# Side-chain swaps in a nanobody against the F-box protein At5g18160

The target is the Arabidopsis thaliana F-box protein At5g18160.

Target sequence: MDKQDEKKQGTTKSSSTLTTRCSHGNHISQSNSIPLDITIEILSRLPAKSIVRSRSVSKLWSSITTTPEFIKHRSKKTSPPCVLLIFRKHDKLIVFSSPQHQNTYSHVQDYHIEIPKNGFIRRLDSVHGLICLEGSKQLVICNPTLKRFFPLPEPQGTGDEYNVGGFLGYEPIEGKYKALCIVRGWNTQVLTLEIQESWRVTKPGYTHWPTKDTGRCINGVIYYKAIIFDRVPRHVIFGFDLRYEEFTHIEFPMRNYDRFLMVSYEGRLALISSTSSVVEIWSLEDAGNRKWSYEQFHLCLPPNTSLKGVIDAGELIYTGFSLNRSFCVVYFDPKKNNIRETKFQGIADNQIWQPDRLGFDLVNDFYVLPNHIESFISF

Starting nanobody, numbered sequentially along the chain: EVQLVESGGRLVRTGGSLRLSCAASGFTFSKYYMGWFRQAPGKEREVVAMAYMSGGVTWHADFVKGRFTISRDNAKNTVYLQMNSLKPEDTAVYYCAREWYIDFETGREDYWGQGTQVTVSS

Computed backbone of the complex, before any changes:
Amino acid sequence: MDKQDEKKQGTTKSSSTLTTRCSHGNHISQSNSIPLDITIEILSRLPAKSIVRSRSVSKLWSSITTTPEFIKHRSKKTSPPCVLLIFRKHDKLIVFSSPQHQNTYSHVQDYHIEIPKNGFIRRLDSVHGLICLEGSKQLVICNPTLKRFFPLPEPQGTGDEYNVGGFLGYEPIEGKYKALCIVRGWNTQVLTLEIQESWRVTKPGYTHWPTKDTGRCINGVIYYKAIIFDRVPRHVIFGFDLRYEEFTHIEFPMRNYDRFLMVSYEGRLALISSTSSVVEIWSLEDAGNRKWSYEQFHLCLPPNTSLKGVIDAGELIYTGFSLNRSFCVVYFDPKKNNIRETKFQGIADNQIWQPDRLGFDLVNDFYVLPNHIESFISF
Amino acid sequence: EVQLVESGGRLVRTGGSLRLSCAASGFTFSKYYMGWFRQAPGKEREVVAMAYMSGGVTWHADFVKGRFTISRDNAKNTVYLQMNSLKPEDTAVYYCAREWYIDFETGREDYWGQGTQVTVSS
């Protein structure tokens, strides 16, 4: 029973009236025109739902809000980030959105997915407003704001589709999305997400296999855990610089690296491990000098919660289920040593709350994507 | 809990063939690399072969290329090592490992089985 959504539809109809009044400002047509820059500023302040709806009711607003200039301008404005909560039920993803400052949530959409041959989906991440999903034959980009899928071309290969390890990144200087895939564990390819682009073979310098863990795009670099084959196979963190399309790798600072979640923390690559009483954070200070800093924090977590990620404000996100099957999100601020708990009533329908499904593989069937922002980009 | 049970090791003559099996349980098998290690008396353990999650992508050490083939069956939670053209220097205890076998430097051997003995006679 989802009844937490706010009603915003009234504002959209007022936008139709505003569109009519703004129409004479779209040109330097003359003295009574509203300048385009001002029109862009006004429209960029509307909620995402209002912008999307306005495209269907006004040709002028559609033409303005689909331009690269508007999209770039809107992306620079502080749109409040949210947490995406994604539940997998067989071949569907059920997506909810929750503002990071509130205990409200709304259903975004259900997505149909192809179940990968390996029987699981890697941990999802939101990269500058887009989500990358691994299908059986290709990567698929989801834009939750537009409620659209963009399947990518199939990578080059021998014709047999083996595991395609895939990552999405955003290069902030040129404002481009790029996808990285590793076909058959060694054939590494990169794709710039533009209309006429195709996969390009890259040369990582090392044969490597990405692990089951998700990657992170941080400051124009895709980081991911991998095993490399050298004299002795070993685990490292690979970095793919999206601007120069070059690989590097970084040694882990500890031996038990599989217990650490790879995240962005305070703008840096970090490795975090949490028990119910202790959090350990390793932050990469200098990749060139292999320098890490280490911090340890004490806490007391509610039972049955697990670390899921970090928001940009520096709070750690944990999720879990209470005794009454209420879904809980817990935010922990290590610097202030405080905990905020949010309970979401009715977030899932009966199918999600059925004991057998909720008891199965919850960690693998549930994804938390912090720092999600709106994106109006289309490919 | 993770369990890896190796089987199939025995005495064979030089030039013979042997197939090792490893049954896995206690984890989602398809999420992990699987590998075979070996350790001869008085020598350090060495990696023999590894299979990626799908089983179609493999790696073999140079000293066994062309002779040994790793494979896996994700439906049966089993990894195999087909060993052909066996040599006396292949005599060792063979261990199946989940991808954590690389961390055994710390003396942590919780992620692999007790091994199966392969002996190749002259």

All structures and effects on binding described here are computed, and none has been measured.

## p.Met53Ile/p.Ser54Val

This pair of CDR2 swaps scores far below the starting design, which serves as the template (the best design so far). Binder Met53 lies against target Phe120, Thr211 and Lys212, while binder Ser54 only grazes the surface. The candidate has no reliable pose. Adjacent β-branched side chains may fit the loop poorly, but neither can be blamed alone.

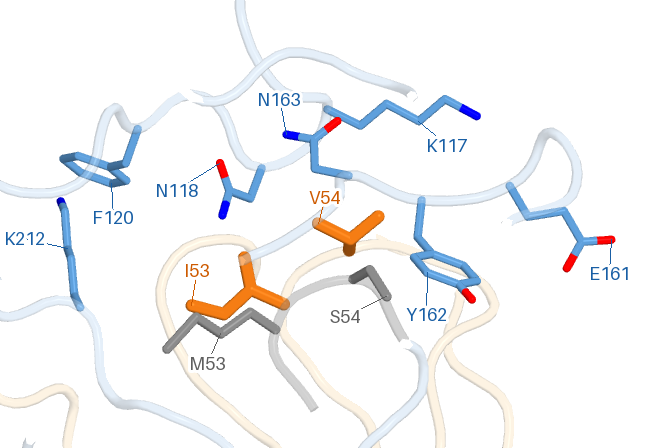
The p.Met53Ile/p.Ser54Val site, with old side chains in gray, new ones in orange and target residues, including Phe120, Asn163 and Lys212, in blue. Each close-up shows one of several predicted models, with close polar atoms joined by dashes; the description keeps to bonds found in a majority of the models.

## p.Met53Gln

Glutamine at binder position 53 also scores far below the template and leaves the binding mode uncertain. It is about as long as methionine but ends in a polar amide, which suggests that the site around target Phe120 prefers a nonpolar surface.

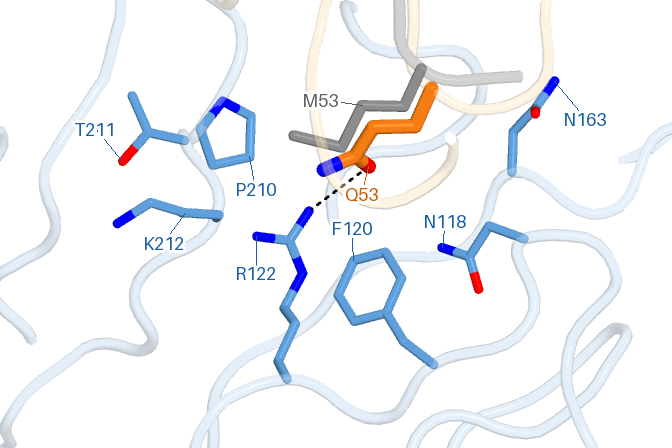
The p.Met53Gln swap beside target Phe120, Thr211 and Lys212.

## p.Met53Trp/p.Val57Ser

These CDR2 swaps score above the template and are carried forward. The pose shifts, and binder Trp53 rests on target Arg122 and Pro210 instead of methionine's partners. Binder Ser57 keeps valine's contact with target Trp209 but loses that with Arg184. The broad indole ring may pack well against arginine, although either swap could supply the gain.

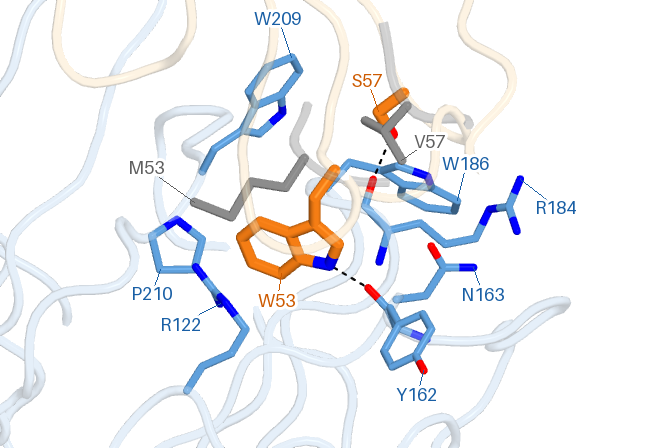
The p.Met53Trp/p.Val57Ser swaps with target Arg122, Arg184, Trp209 and Pro210.

## p.Trp53Met/p.Trp100Gln

Restoring methionine while placing glutamine in CDR3 scores below the template. Binder Met53 returns to target Phe120 and Lys212, while binder position 100 moves from target Lys212 to Asp258. In the shifted pose, binder Tyr33 loses its hold on target Trp209 and the Pro210 backbone, which may contribute to the drop.

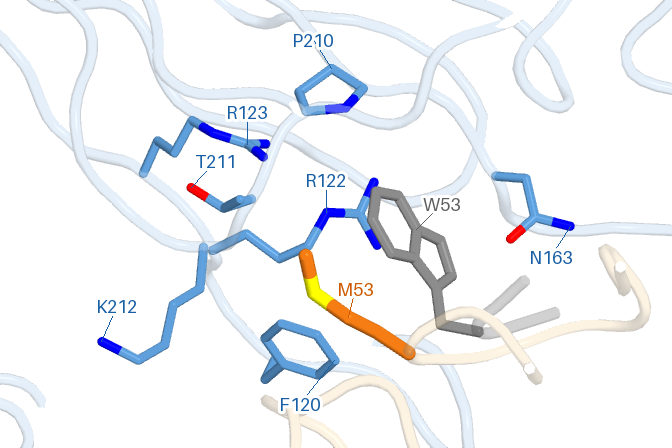
The p.Trp53Met swap among target Phe120, Arg122 and Lys212.

## p.Tyr52Asn

With asparagine at CDR2 position 52, the candidate scores below the template. Binder Tyr52 covers target Arg184, Gly185 and Trp209 and hydrogen-bonds to the Gly185 backbone. Asparagine retains only the Trp209 contact. New hydrogen bonds form elsewhere as the pose moves, but apparently cannot replace the ring's reach and area.

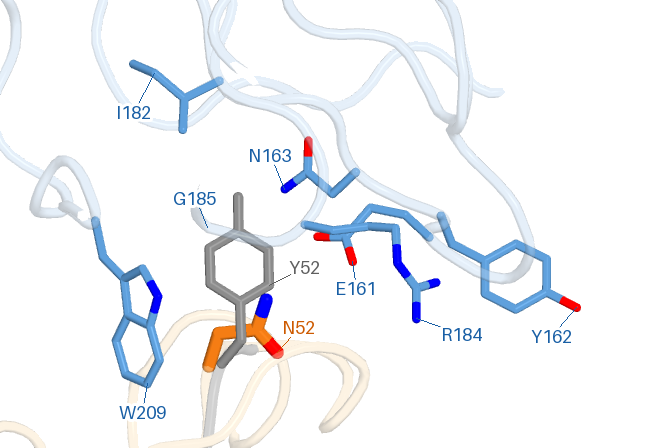
The p.Tyr52Asn swap near target Arg184, Gly185 and Trp209.

## p.Lys31Asp/p.Trp100Glu

This candidate scores above the template and replaces it. In CDR1, binder Lys31 leans on target Phe120, whereas aspartate there forms a salt bridge with target Arg122. Binder Glu100 gives up tryptophan's contact with target Lys212 and merely brushes Asp258. Binder Phe104 also settles onto target Pro233, Arg234 and His235. Added negative charge plausibly suits this basic surface, though the two swaps cannot be separated.

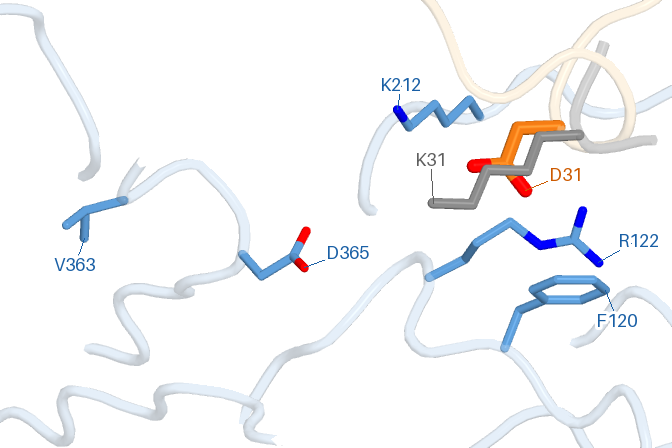
The p.Lys31Asp swap with target Phe120, Arg122 and Lys212.

## p.Met50Tyr/p.Tyr52Leu

Together these CDR2 swaps score far below the template. Binder Met50 and Tyr52 both touch target Trp209, and the methionine also reaches target Pro233. The candidate cannot be placed with confidence. Tyrosine may crowd position 50, while leucine, like asparagine before it, removes the ring at 52.

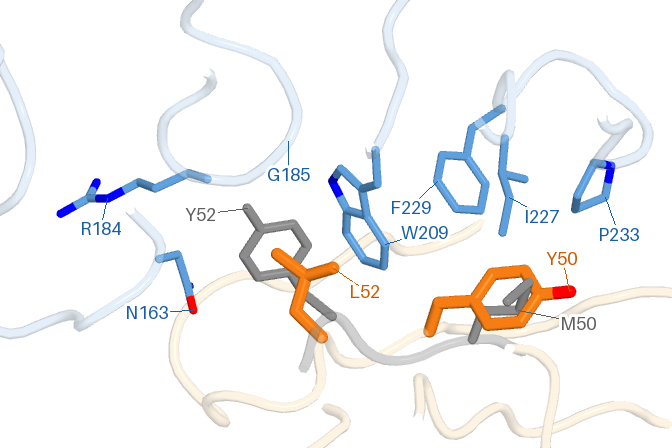
The p.Met50Tyr/p.Tyr52Leu swaps beside target Arg184, Trp209 and Pro233.

## p.Ala51Phe/p.Ser57Trp

Placing these two aromatic residues in CDR2 scores far below the template. Binder Ala51 scarcely meets target Trp209, while binder Ser57 rests against it and hydrogen-bonds to the target Arg184 backbone. No dependable pose emerges for the candidate, so crowding by one or both larger side chains is only an inference.

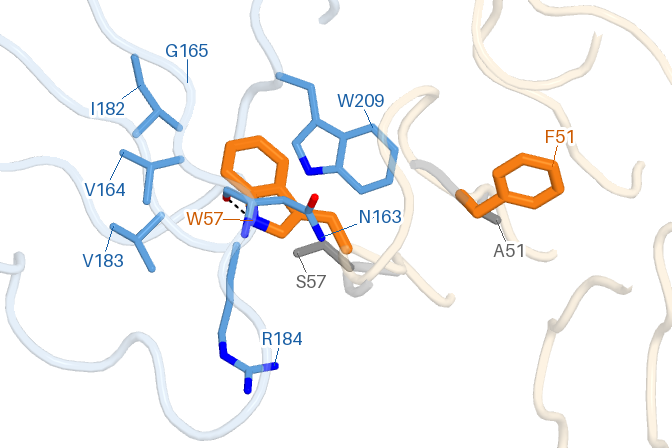
The p.Ala51Phe/p.Ser57Trp swaps near target Arg184 and Trp209, with the old binder superimposed on the new pose.

## p.Ala51Met/p.Phe104Leu

The candidate scores about level with the template, which stays in place. Binder Met51 remains at the fringe of target Trp209. In CDR3, Leu104 loses phenylalanine's packing against target Ile227, Pro233, Arg234 and His235, and its backbone bonds to target Arg255. The shifted pose also exchanges the binder Asp31 salt bridge for a backbone hydrogen bond and links binder Tyr33 to target His235. Gains and losses seem to cancel.

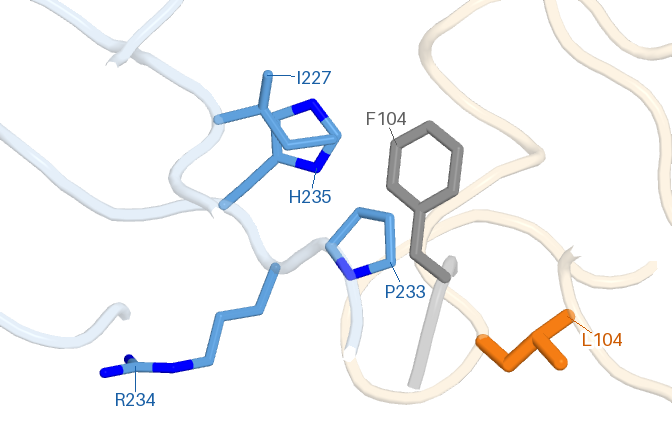
The p.Phe104Leu swap with target Ile227, Pro233, Arg234 and His235.

## p.Trp53Asp/p.Glu100Trp

This combination scores far below the template. Binder Trp53 at this stage contacts target Asn163 and Gly165, and binder Glu100 is peripheral; their replacements have no trustworthy pose. Aspartate may share glutamine's drawback at position 53, offering too little nonpolar surface, but the return of Trp100 could also contribute.

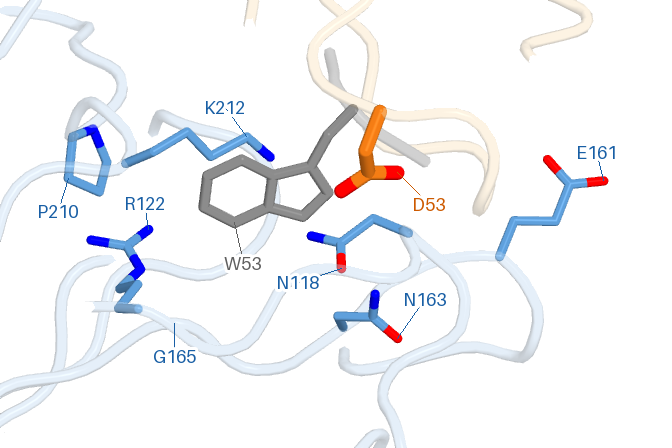
The p.Trp53Asp swap near target Arg122, Asn163 and Gly165.

## p.Trp59Gln/p.Glu100Trp

Pairing Trp100 with glutamine at CDR2 position 59 likewise scores far below the template, with no convincing docked arrangement. Binder Trp59 covers target Phe229 and Pro233, a hydrophobic patch that an amide would probably serve poorly. Because this candidate and the previous one share p.Glu100Trp, that swap remains a possible cause in both.

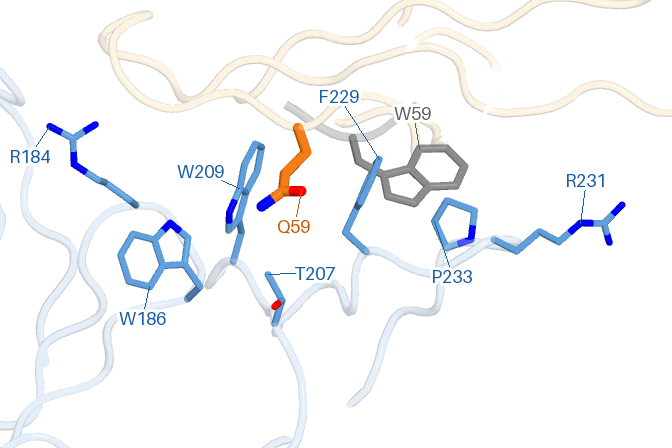
The p.Trp59Gln swap beside target Trp209, Phe229 and Pro233.

## p.Ala51Ile/p.Glu99Pro

Scoring above the template, this candidate takes its place. Binder Ile51 still only skims target Trp209. In CDR3, Glu99 contacts target Ile227 and hydrogen-bonds to His235; proline bonds to that histidine through its backbone. Binder Met50 gains packing against target Ile227 and Phe229, and binder Glu100 against target Thr211. Proline may stiffen CDR3, or isoleucine may support its neighbor Met50.

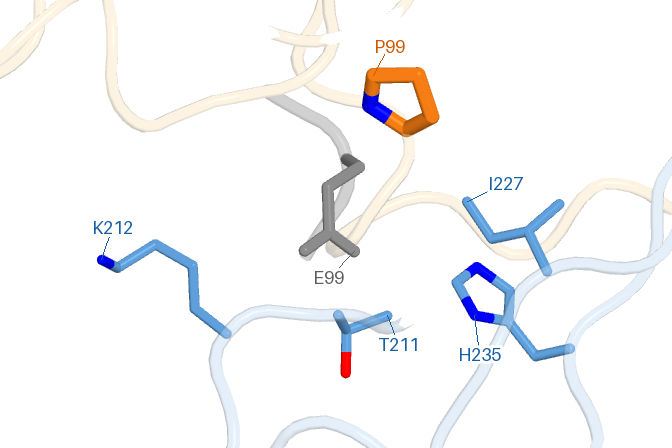
The p.Glu99Pro swap with target Thr211, Ile227 and His235.

## p.Ile102Tyr/p.Phe104Trp

Enlarging these two CDR3 residues scores far below the template. The backbone of binder Ile102 bonds to target His235 and Tyr257, and tyrosine keeps only the latter bond. Binder Trp104 gains a bond to the target Pro233 backbone but leaves Ile227 and His235. Binder Met50 also loses target Ile227 and Phe229, suggesting that the extra bulk disturbs a close fit.

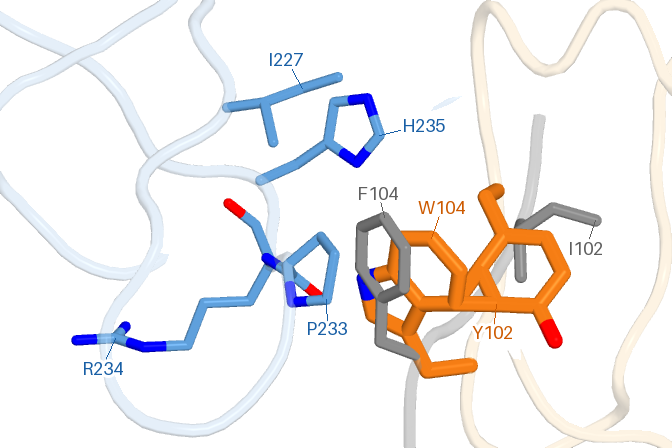
The p.Ile102Tyr/p.Phe104Trp swaps near target Ile227, Pro233 and His235.

## p.Tyr33Ile/p.Trp53Tyr

These swaps score above the template, and both are kept. In CDR1, Ile33 preserves tyrosine's contact with target Trp209 but releases Pro210. Binder Trp53 lies on target Glu161 and Asn163, whereas tyrosine there meets target Phe120, Arg122, Thr211 and Lys212 and hydrogen-bonds to the Lys212 backbone. Binder Tyr52, Ser57 and Glu100 also gain bonds to the target backbone. A ring bearing a hydroxyl seems well suited to position 53, though Ile33 may share the credit.

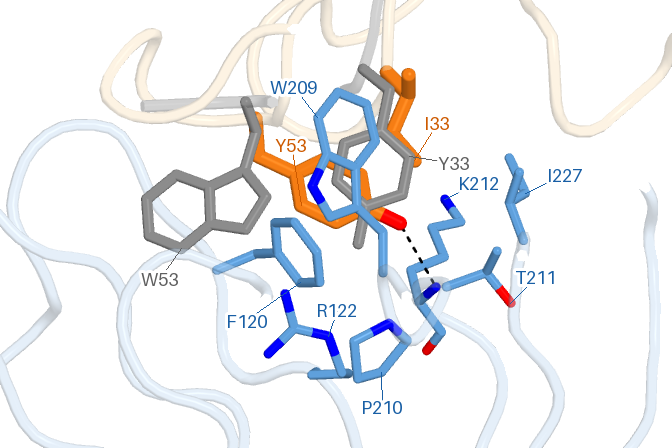
The p.Tyr33Ile/p.Trp53Tyr swaps among target Phe120, Arg122, Trp209 and Lys212.

## The combined swaps

The best design carries p.Lys31Asp/p.Tyr33Ile/p.Ala51Ile/p.Met53Tyr/p.Val57Ser/p.Glu99Pro/p.Trp100Glu. It scores far above the start, and its interface is predicted with confidence.

Final sequence: EVQLVESGGRLVRTGGSLRLSCAASGFTFSDYIMGWFRQAPGKEREVVAMIYYSGGSTWHADFVKGRFTISRDNAKNTVYLQMNSLKPEDTAVYYCARPEYIDFETGREDYWGQGTQVTVSS

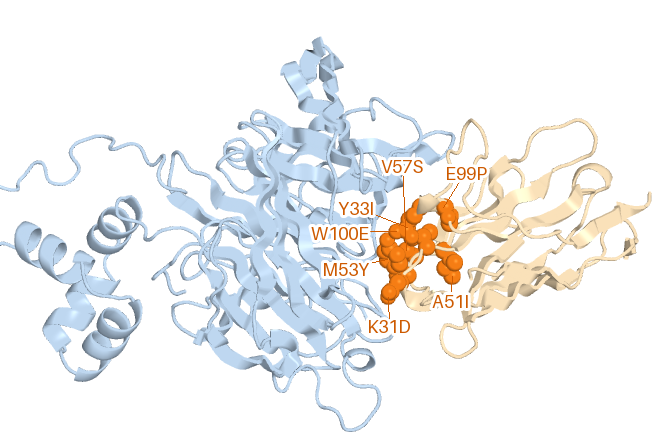
The whole final complex, with the target in pale blue, the binder in pale orange and side chains that differ from the start as orange spheres.

The predictions favor a binder that covers target Trp209, Ile227, Phe229 and Pro233 with hydrophobic side chains, supplied here by Ile33, Val47, Met50, Tyr52, Trp59 and Phe104. They also favor an aromatic residue at binder position 53, where tyrosine reaches target Phe120 and Lys212, and a small one such as serine at 57.

Around this core, the modelled interface suits acidic residues and backbone hydrogen bonds. Binder Asp103 and Glu105 form salt bridges with target Arg255, and the backbones of binder Pro99 and Ile102 engage target His235. Binder Asp31 and Glu100 are favored as a pair, although neither makes a salt bridge in the final pose.

The clearest swaps to avoid, each tested alone, are glutamine at binder position 53 and asparagine at 52. Paired swaps also argue, less directly, against replacing binder Trp59 or adding aromatic bulk at binder positions 50, 51, 57, 102 and 104.